A binder for this site on an endonuclease faces a mixed chemical problem. The surface, built from helices and loops, combines many basic side chains with acidic, aromatic and backbone groups, and any polar group that loses its water on binding needs a new partner. Every structure and outcome described here reflects a computed view of the interface, not a laboratory measurement.

The target sequence is: MNLGEIYETLLKYFGGQYWWPGETKFEIIVGAILTQQTSWRNVEKAIQNLKKENMLNEVSLHKATVKKIEKTIKPSGFYKIKTKRLKNFLNFVFKKYDGNLEKFFNLPKEQLRKELLSINGVGKETADSMILYAAEKPIFVVDAYTHRIFNRIGIINWDDYEKTRIFFEEELEENIEMFKEFHALIVQLGKNICKPKPKCNICPLNIRCKYAISINNST

The starting design, a 68-residue minibinder and the first lead, is: MRNLTPEQRALVEEMKAYFRQAKNEEEFIALANTEEGEALAERFAEVFGGPSLFQEFQSDAGLDFDDQ

Predicted complex (target, then binder):
Amino acid sequence: MNLGEIYETLLKYFGGQYWWPGETKFEIIVGAILTQQTSWRNVEKAIQNLKKENMLNEVSLHKATVKKIEKTIKPSGFYKIKTKRLKNFLNFVFKKYDGNLEKFFNLPKEQLRKELLSINGVGKETADSMILYAAEKPIFVVDAYTHRIFNRIGIINWDDYEKTRIFFEEELEENIEMFKEFHALIVQLGKNICKPKPKCNICPLNIRCKYAISINNST
Amino acid sequence: MRNLTPEQRALVEEMKAYFRQAKNEEEFIALANTEEGEALAERFAEVFGGPSLFQEFQSDAGLDFDDQ
């Protein structure tokens, strides 16, 4: 069972996910920072508050005080750390690109990734989410669900972020929309079926999954 | 969350002890927004090299509340 077959099976089972919800590139980027350590439902509340305060744009959010941002994004949880991360991102963009997000995100993919990763509070998963969904450049986004699922299936036997990203990019056709959908489908599977205590009996991959076969054979 | 270092495992247990008080998402957010909750989240990001595994922690600990 190869990655392409898994993608098609998940797409047929769950349907199109059409990630990432956001009206602008900036909204997508803020959402990527805010979704750290919380559910998307709480991110939506924080995004609506930012819109209500007219703060969901580069200039207004950069000019806003720490206290104002903290109050506004409080529903997302961990609001002090997330405010620091938002300010770090905006300080970088304003210092180096005069607040020109389009100029920053139009950099070649490898340079964009290097600069994003240099920002305190932007890790590999968050950076790659911004590149794929906001910059619309081909990069595969890896998360903890990716590692849990594909280790269980038996296709990988490692937990290294970069090794996993490169493996997926080399095994899949380079397709931005498929990368978006596959990432979203992996999250769907990991959240709802391939949980820590997995529901293998309803898993669409169970017939060829090494983990699912092993627990069935122990009867 | 597999292959945890001793430091990572100790932090996960401390976080479980703190956040398991939450019976729903509202209570979880309230705990997250305390001084202790913020400090735990900061340590999580430091010890795990970023915040990216937190949703897996929530799922492993029964704190994702998706089944409610």

Residues belong to the binder unless they are marked as the target's.

## Candidate 1: R2E

After R2E, the binder is predicted to hold the target about as tightly as the current lead, which stays in place. Arg2, in the N-terminal loop, only grazes target Asn151 and Asp159, and glutamate finds no lasting partner. The charge reversal apparently has little to disrupt.

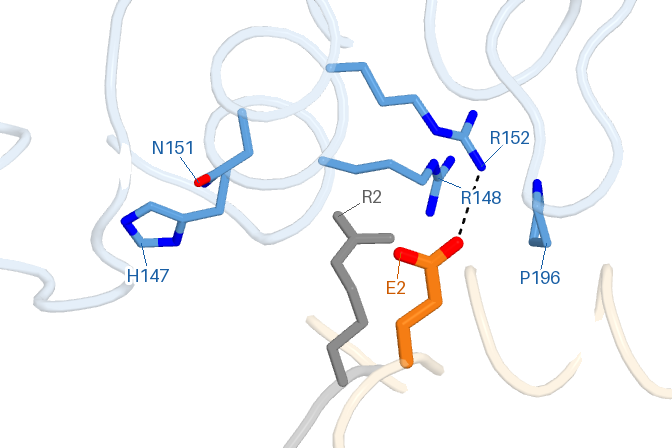
R2E, with the old side chain in gray, the new one in orange, and target residues including Arg148, Asn151 and Arg152 in blue. Throughout, dashed lines are the polar contacts of just the one model drawn; the text counts only contacts that most of the models share.

## Candidate 2: E25D, F28A, E38N

The edits under evaluation are E25D, F28A and E38N, and they give a looser predicted binder than the current lead. In helix 2, Asp25 keeps a hydrogen bond to target Asn42 but loses target Ser39 and Arg41, while Ala28 no longer reaches target Phe78. In helix 3, Asn38 still bonds to the target backbone at Tyr79 and Lys80, but not at Ile81. Any of these losses could contribute.

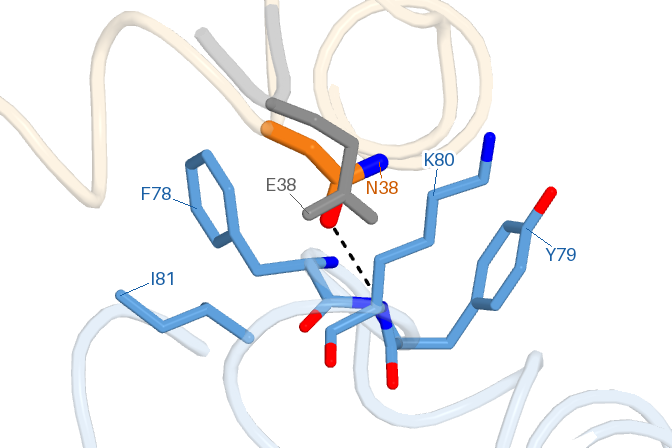
E38N beside target Phe78, Tyr79, Lys80 and Ile81.

## Candidate 3: I29Q, N33I, F54T

Here I29Q, N33I and F54T render the modelled binder far less sticky toward the target. In the lead, Ile29 rests against target Asn42 and Gly77, Asn33 bonds to the target backbone at Lys74 and Phe78, and Phe54 meets target Gln37 and Phe78. The edited binder cannot be placed reliably, so its contacts offer no explanation.

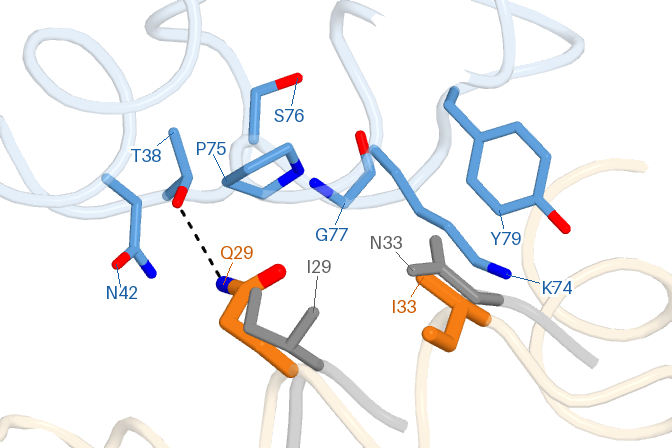
I29Q and N33I with target residues including Asn42, Lys74, Gly77 and Tyr79.

## Candidate 4: Q55R

Once Q55R is introduced, the binder is expected to bind more tightly. Gln55, in helix 4, hydrogen-bonds to the backbone of target Thr38. Arginine keeps that bond, adds the backbone of target Thr35 and lies against target Tyr145, so its reach and extra donors plausibly help. Elsewhere, Arg2 gains a salt bridge with target Asp159, and Asp64 a hydrogen bond to target Tyr145. This candidate becomes the current lead.

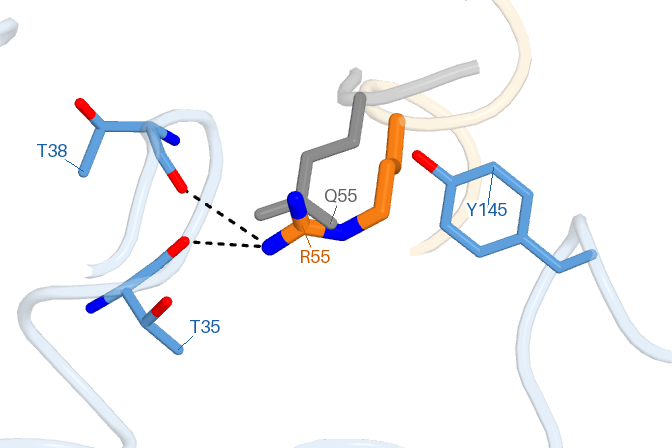
Q55R with target Thr35, Thr38 and Tyr145.

## Candidate 5: R2K, R55E, E56L

After R2K, R55E and E56L, the predicted hold is far looser than the current lead's. Lys2 loses the salt bridge to target Asp159, and Glu55 trades its backbone bonds for a salt bridge with target Lys191. Position 56 moves its packing from target Ala144 to target Tyr145 and Arg148. The new contacts seem poor compensation, although no single edit can be blamed.

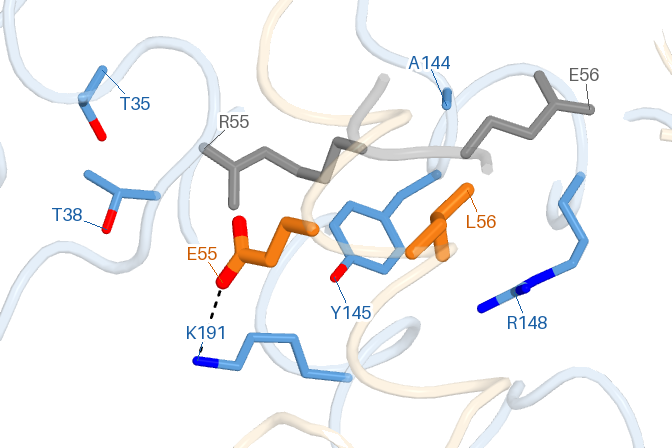
R55E and E56L with target residues including Thr38, Tyr145, Arg148 and Lys191.

## Candidate 6: A32G, S52P, R55Q

This candidate tests A32G, S52P and R55Q, and the result is a much looser binder in the prediction. Gly32 lacks the methyl group that sits against target Phe78. Pro52 packs against target Glu125, which serine only brushed, while Gln55 keeps target Tyr145 but loses the backbone bonds. Glycine and proline can also unsettle helices, which may add to the cost.

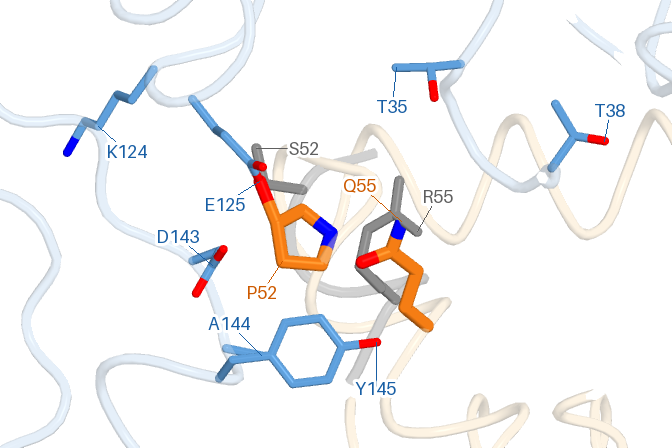
R55Q and S52P with target residues including Thr35, Thr38, Glu125 and Tyr145.

## Candidate 7: F54H

F54H leaves the modelled binder about as sticky as before. Phe54, in helix 4, lies against target Gln37 and Phe78, whereas histidine meets target Tyr145, which Arg55 and Asp64 release. The exchange appears roughly even, and the lead keeps phenylalanine.

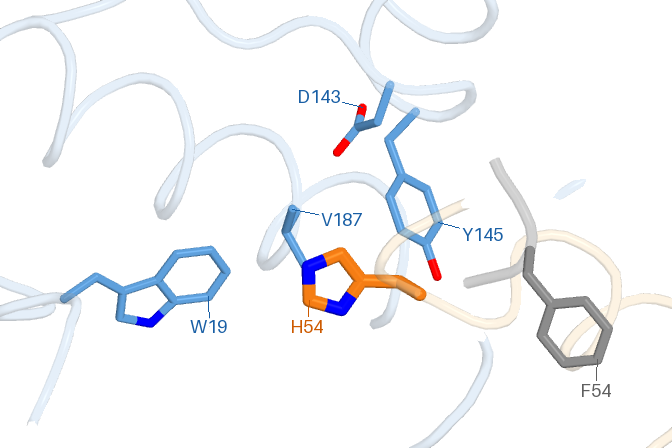
F54H, with the old binder laid onto the new pose, among target Trp19, Asp143, Tyr145 and Val187.

## Candidate 8: D66E

With D66E in place, the binder is expected to bind much as before. Asp66, in the C-terminal loop, touches target Ser39 and forms a salt bridge with target Lys191, while the longer glutamate only skims target Arg41 and Lys191. That salt bridge probably contributes little, and the edit is not kept.

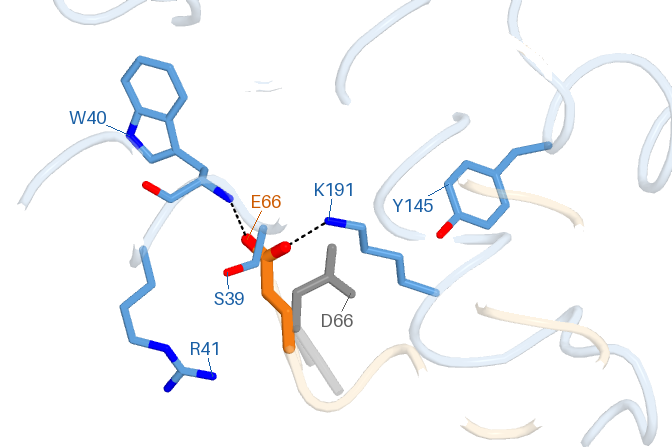
D66E near target residues including Ser39, Arg41 and Lys191.

## Candidate 9: E25F, L53S, E56F

After E25F, L53S and E56F, the binder is predicted to hold on more loosely than the current lead. Phe25 cannot make glutamate's hydrogen bonds to target Ser39 and Asn42. Ser53 just reaches target Ala144, where leucine had no stable contact, and Phe56 extends its position's packing from target Ala144 to Tyr145 and Arg148. The lost polar contacts may outweigh the added packing, but the edits are not separated.

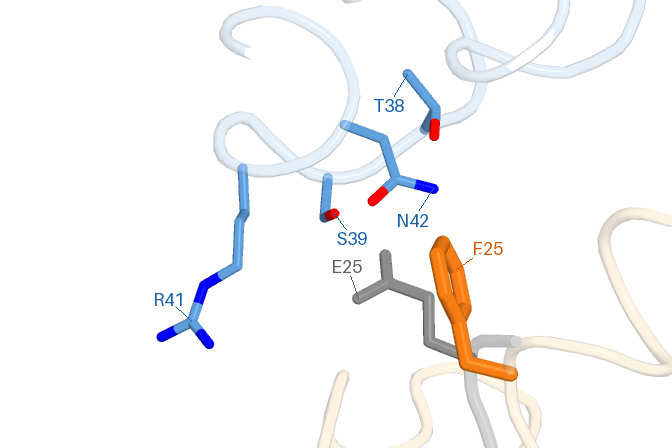
E25F with target Thr38, Ser39, Arg41 and Asn42.

## Candidate 10: F19Q

The edit under evaluation is F19Q, and it yields a far looser predicted binder. Phe19 reaches from helix 1 to target Phe78, while glutamine makes no persistent contact, and Arg55 and Asp64 also lose target Tyr145. A polar amide probably spoils the nonpolar pocket that receives the target's phenyl ring.

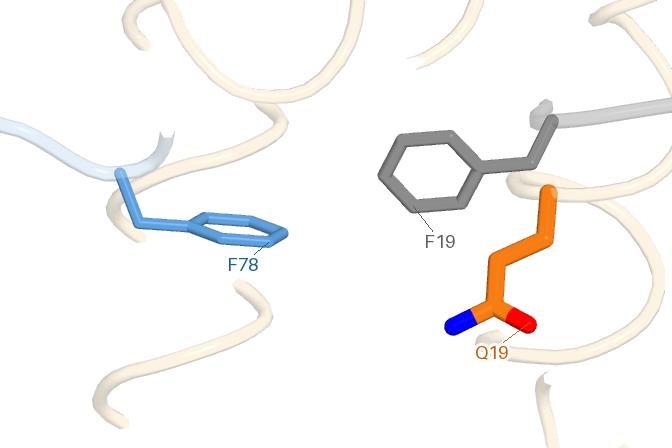
F19Q beside target Phe78.

## Candidate 11: N33L

Here N33L makes the modelled binder far less sticky. Asn33 bonds to the target backbone at Lys74 and Phe78 and leans on target Tyr79, whereas with leucine no dependable binding arrangement emerges. Leucine is similar in size but its side chain cannot hydrogen-bond, which suggests that the amide matters. The earlier result involving Ile33 is consistent with this.

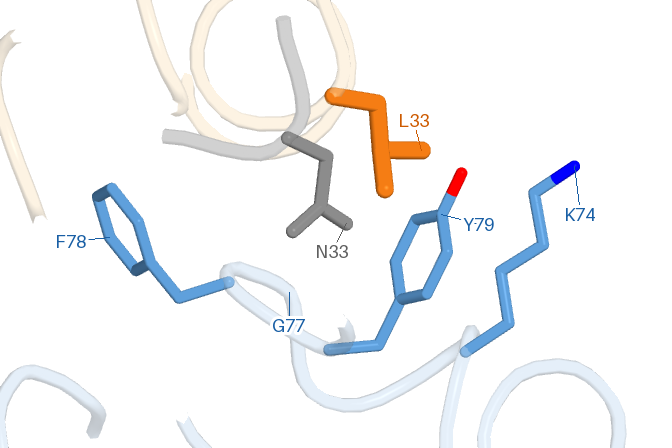
N33L with target Lys74, Gly77, Phe78 and Tyr79.

## Candidate 12: G50S

Once G50S is made, the binder is expected to bind more tightly. Gly50, in the loop before helix 4, has no regular partner, but serine hydrogen-bonds to target Glu125. Nearby Ser52 also gains bonds to that glutamate and packs against target Asp143. This cluster of donors around a carboxylate seems to outweigh contacts lost at target Asp159 and Tyr145. G50S joins Q55R in the current lead.

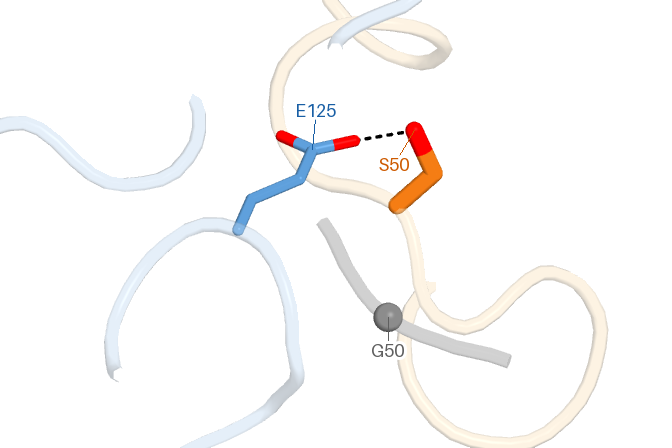
G50S beside target Glu125, with the old binder laid onto the new pose.

## Candidate 13: E38K

After E38K, the computed grip is far looser than the current lead's. Glu38 lies against target Phe78 and Lys80 and bonds to the target backbone from Tyr79 to Ile81. The lysine variant has no trustworthy placement. A carboxylate suits the exposed backbone NH groups at the start of a helix, whereas lysine cannot accept their bonds and may be repelled by target Lys80.

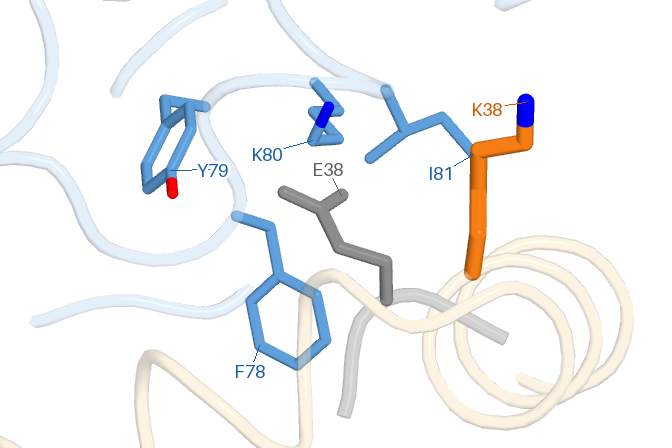
E38K with target Phe78, Tyr79, Lys80 and Ile81.

## Candidate 14: E38A

This candidate tests E38A, and the predicted result is a much looser binder. Alanine loses the backbone bonds and scarcely reaches target Phe78, while Arg55 loses its packing along target Gln37 to Ser39. Since alanine is neutral, repulsion alone cannot explain this position. Loss of hydrogen-bond acceptors fits better, and also fits the milder decline of the candidate carrying Asn38.

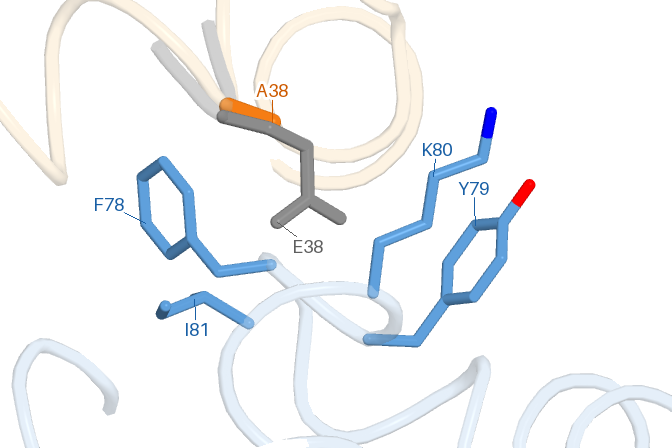
E38A with target Phe78, Tyr79, Lys80 and Ile81.

## Candidate 15: E25N, L53Y, D60E

Together, E25N, L53Y and D60E render the modelled binder stickier. Asn25 preserves the hydrogen bond to target Asn42, and Glu60 the packing against target Pro196. Tyr53 rests on target Ala144, as leucine does in the lead, and adds a hydrogen bond to target His147. That bond is a plausible contributor, though no variant isolates it. All three edits pass into the current lead.

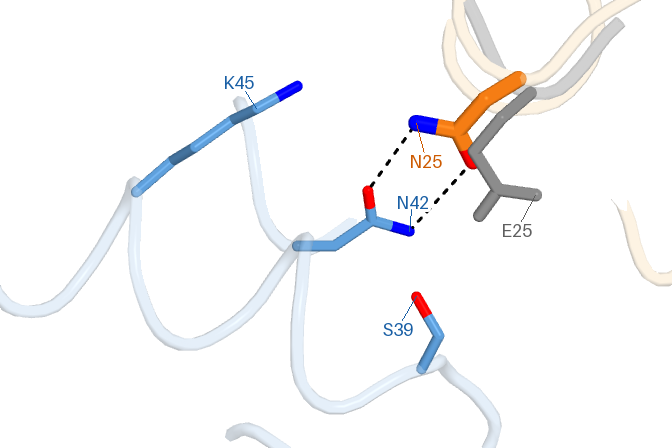
E25N with target Ser39, Asn42 and Lys45.

## Candidate 16: I29E

With I29E in place, the binder is expected to bind far more loosely. Ile29 covers target Asn42 and Gly77, but glutamate only grazes the glycine. Phe19, Asn25 and Asn33 also lose contacts, suggesting that a charge in this close-packed spot disturbs the whole patch.

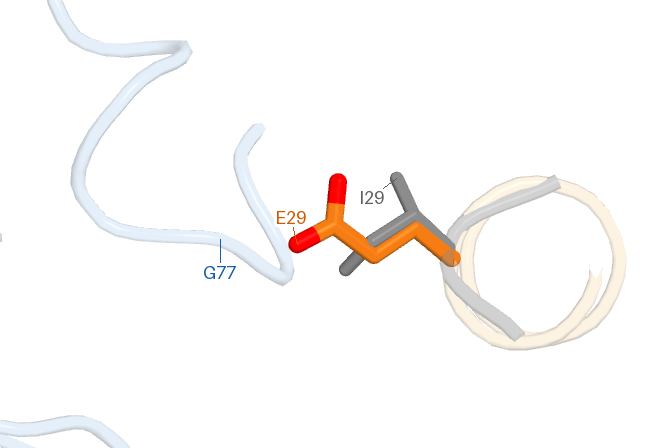
I29E beside target Gly77, with the old binder laid onto the new pose.

## Candidate 17: N25Y

After N25Y, the binder is predicted to hold on far more loosely than the current lead. Tyrosine keeps the bond to target Asn42, packs against it and bonds to the backbone of target Pro75. However, Ile29 loses target Asn42 and Gly77, so the bulky ring may gain its contacts at its neighbour's expense.

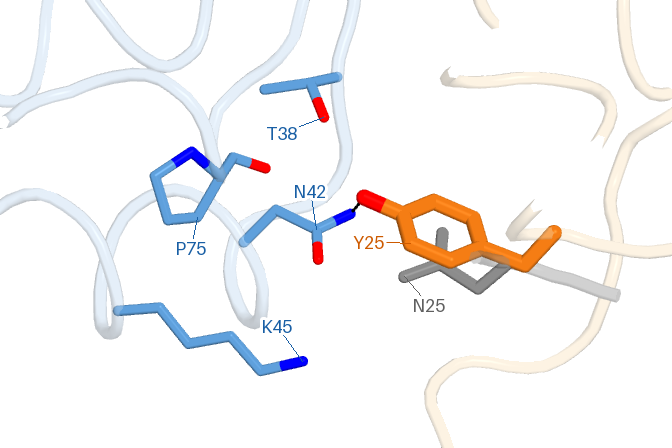
N25Y with target Thr38, Asn42, Lys45 and Pro75.

## Candidate 18: N25Y, A32G, S52P

The edits under evaluation are N25Y, A32G and S52P, and they give a far looser predicted binder. The binder shifts, and Tyr25 engages target Thr38 and Ser39 as well as Asn42. Gly32 nearly loses target Phe78, and Pro52, lacking both a hydroxyl and a backbone NH, gives up serine's bonds to target Glu125 and Ala144. Because N25Y alone is already costly, the share of the other edits is uncertain.

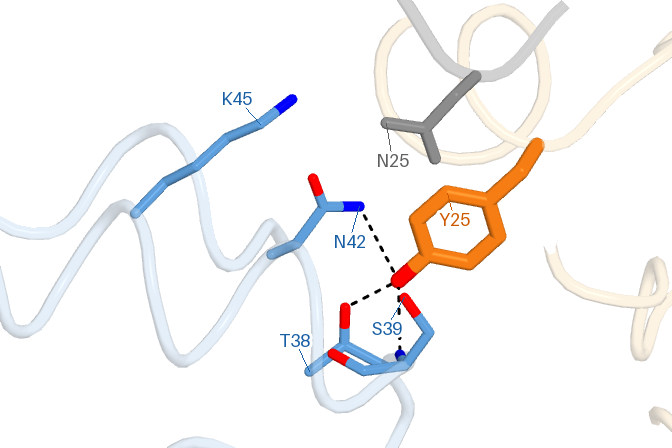
N25Y with target Thr38, Ser39, Asn42 and Lys45.

## What the predictions favor

The best design overall is candidate 15, which carries E25N, G50S, L53Y, Q55R and D60E and is predicted to bind far more tightly than the start.

Its sequence is: MRNLTPEQRALVEEMKAYFRQAKNNEEFIALANTEEGEALAERFAEVFGSPSYFREFQSEAGLDFDDQ

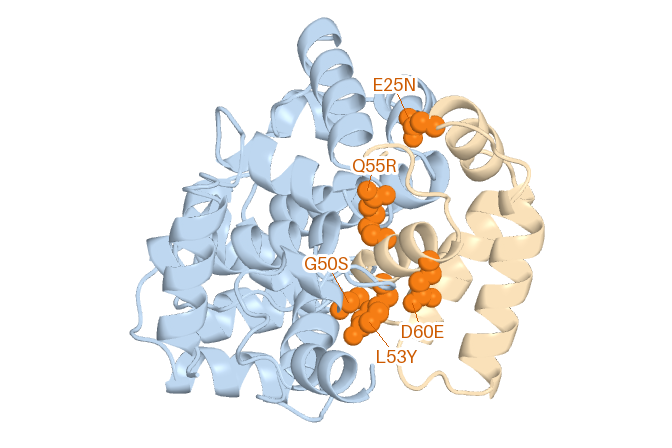
The final complex, with the target in pale blue, the binder in pale orange and the side chains that differ from the start as orange spheres.

The predictions favor a binder that surrounds target Phe78 with nonpolar groups and satisfies the backbone beside it. Phe19, Ala32 and Ala41 meet the ring, and hydrophobic Ile29 covers target Gly77. The amide of Asn33 and the carboxylate of Glu38 supply the hydrogen bonds. Position 25 appears best served by a modest polar side chain that reaches target Asn42.

Around helix 4, the predictions favor small donors at positions 50 and 52 facing target Glu125. They also favor arginine at 55, although in the final design it packs against target Thr38 and Ser39, near the like charge of target Lys191, without its earlier backbone bonds. Tyrosine at 53 is supported only in combination, and positions 2, 54 and 66 tolerate the single edits tried.

The changes to avoid are polar or charged replacements at 19 and 29, loss of the hydrogen-bonding groups at 33 and 38, and a bulky aromatic at 25. Glycine at 32 and proline at 52 are also suspect, though neither is tested alone.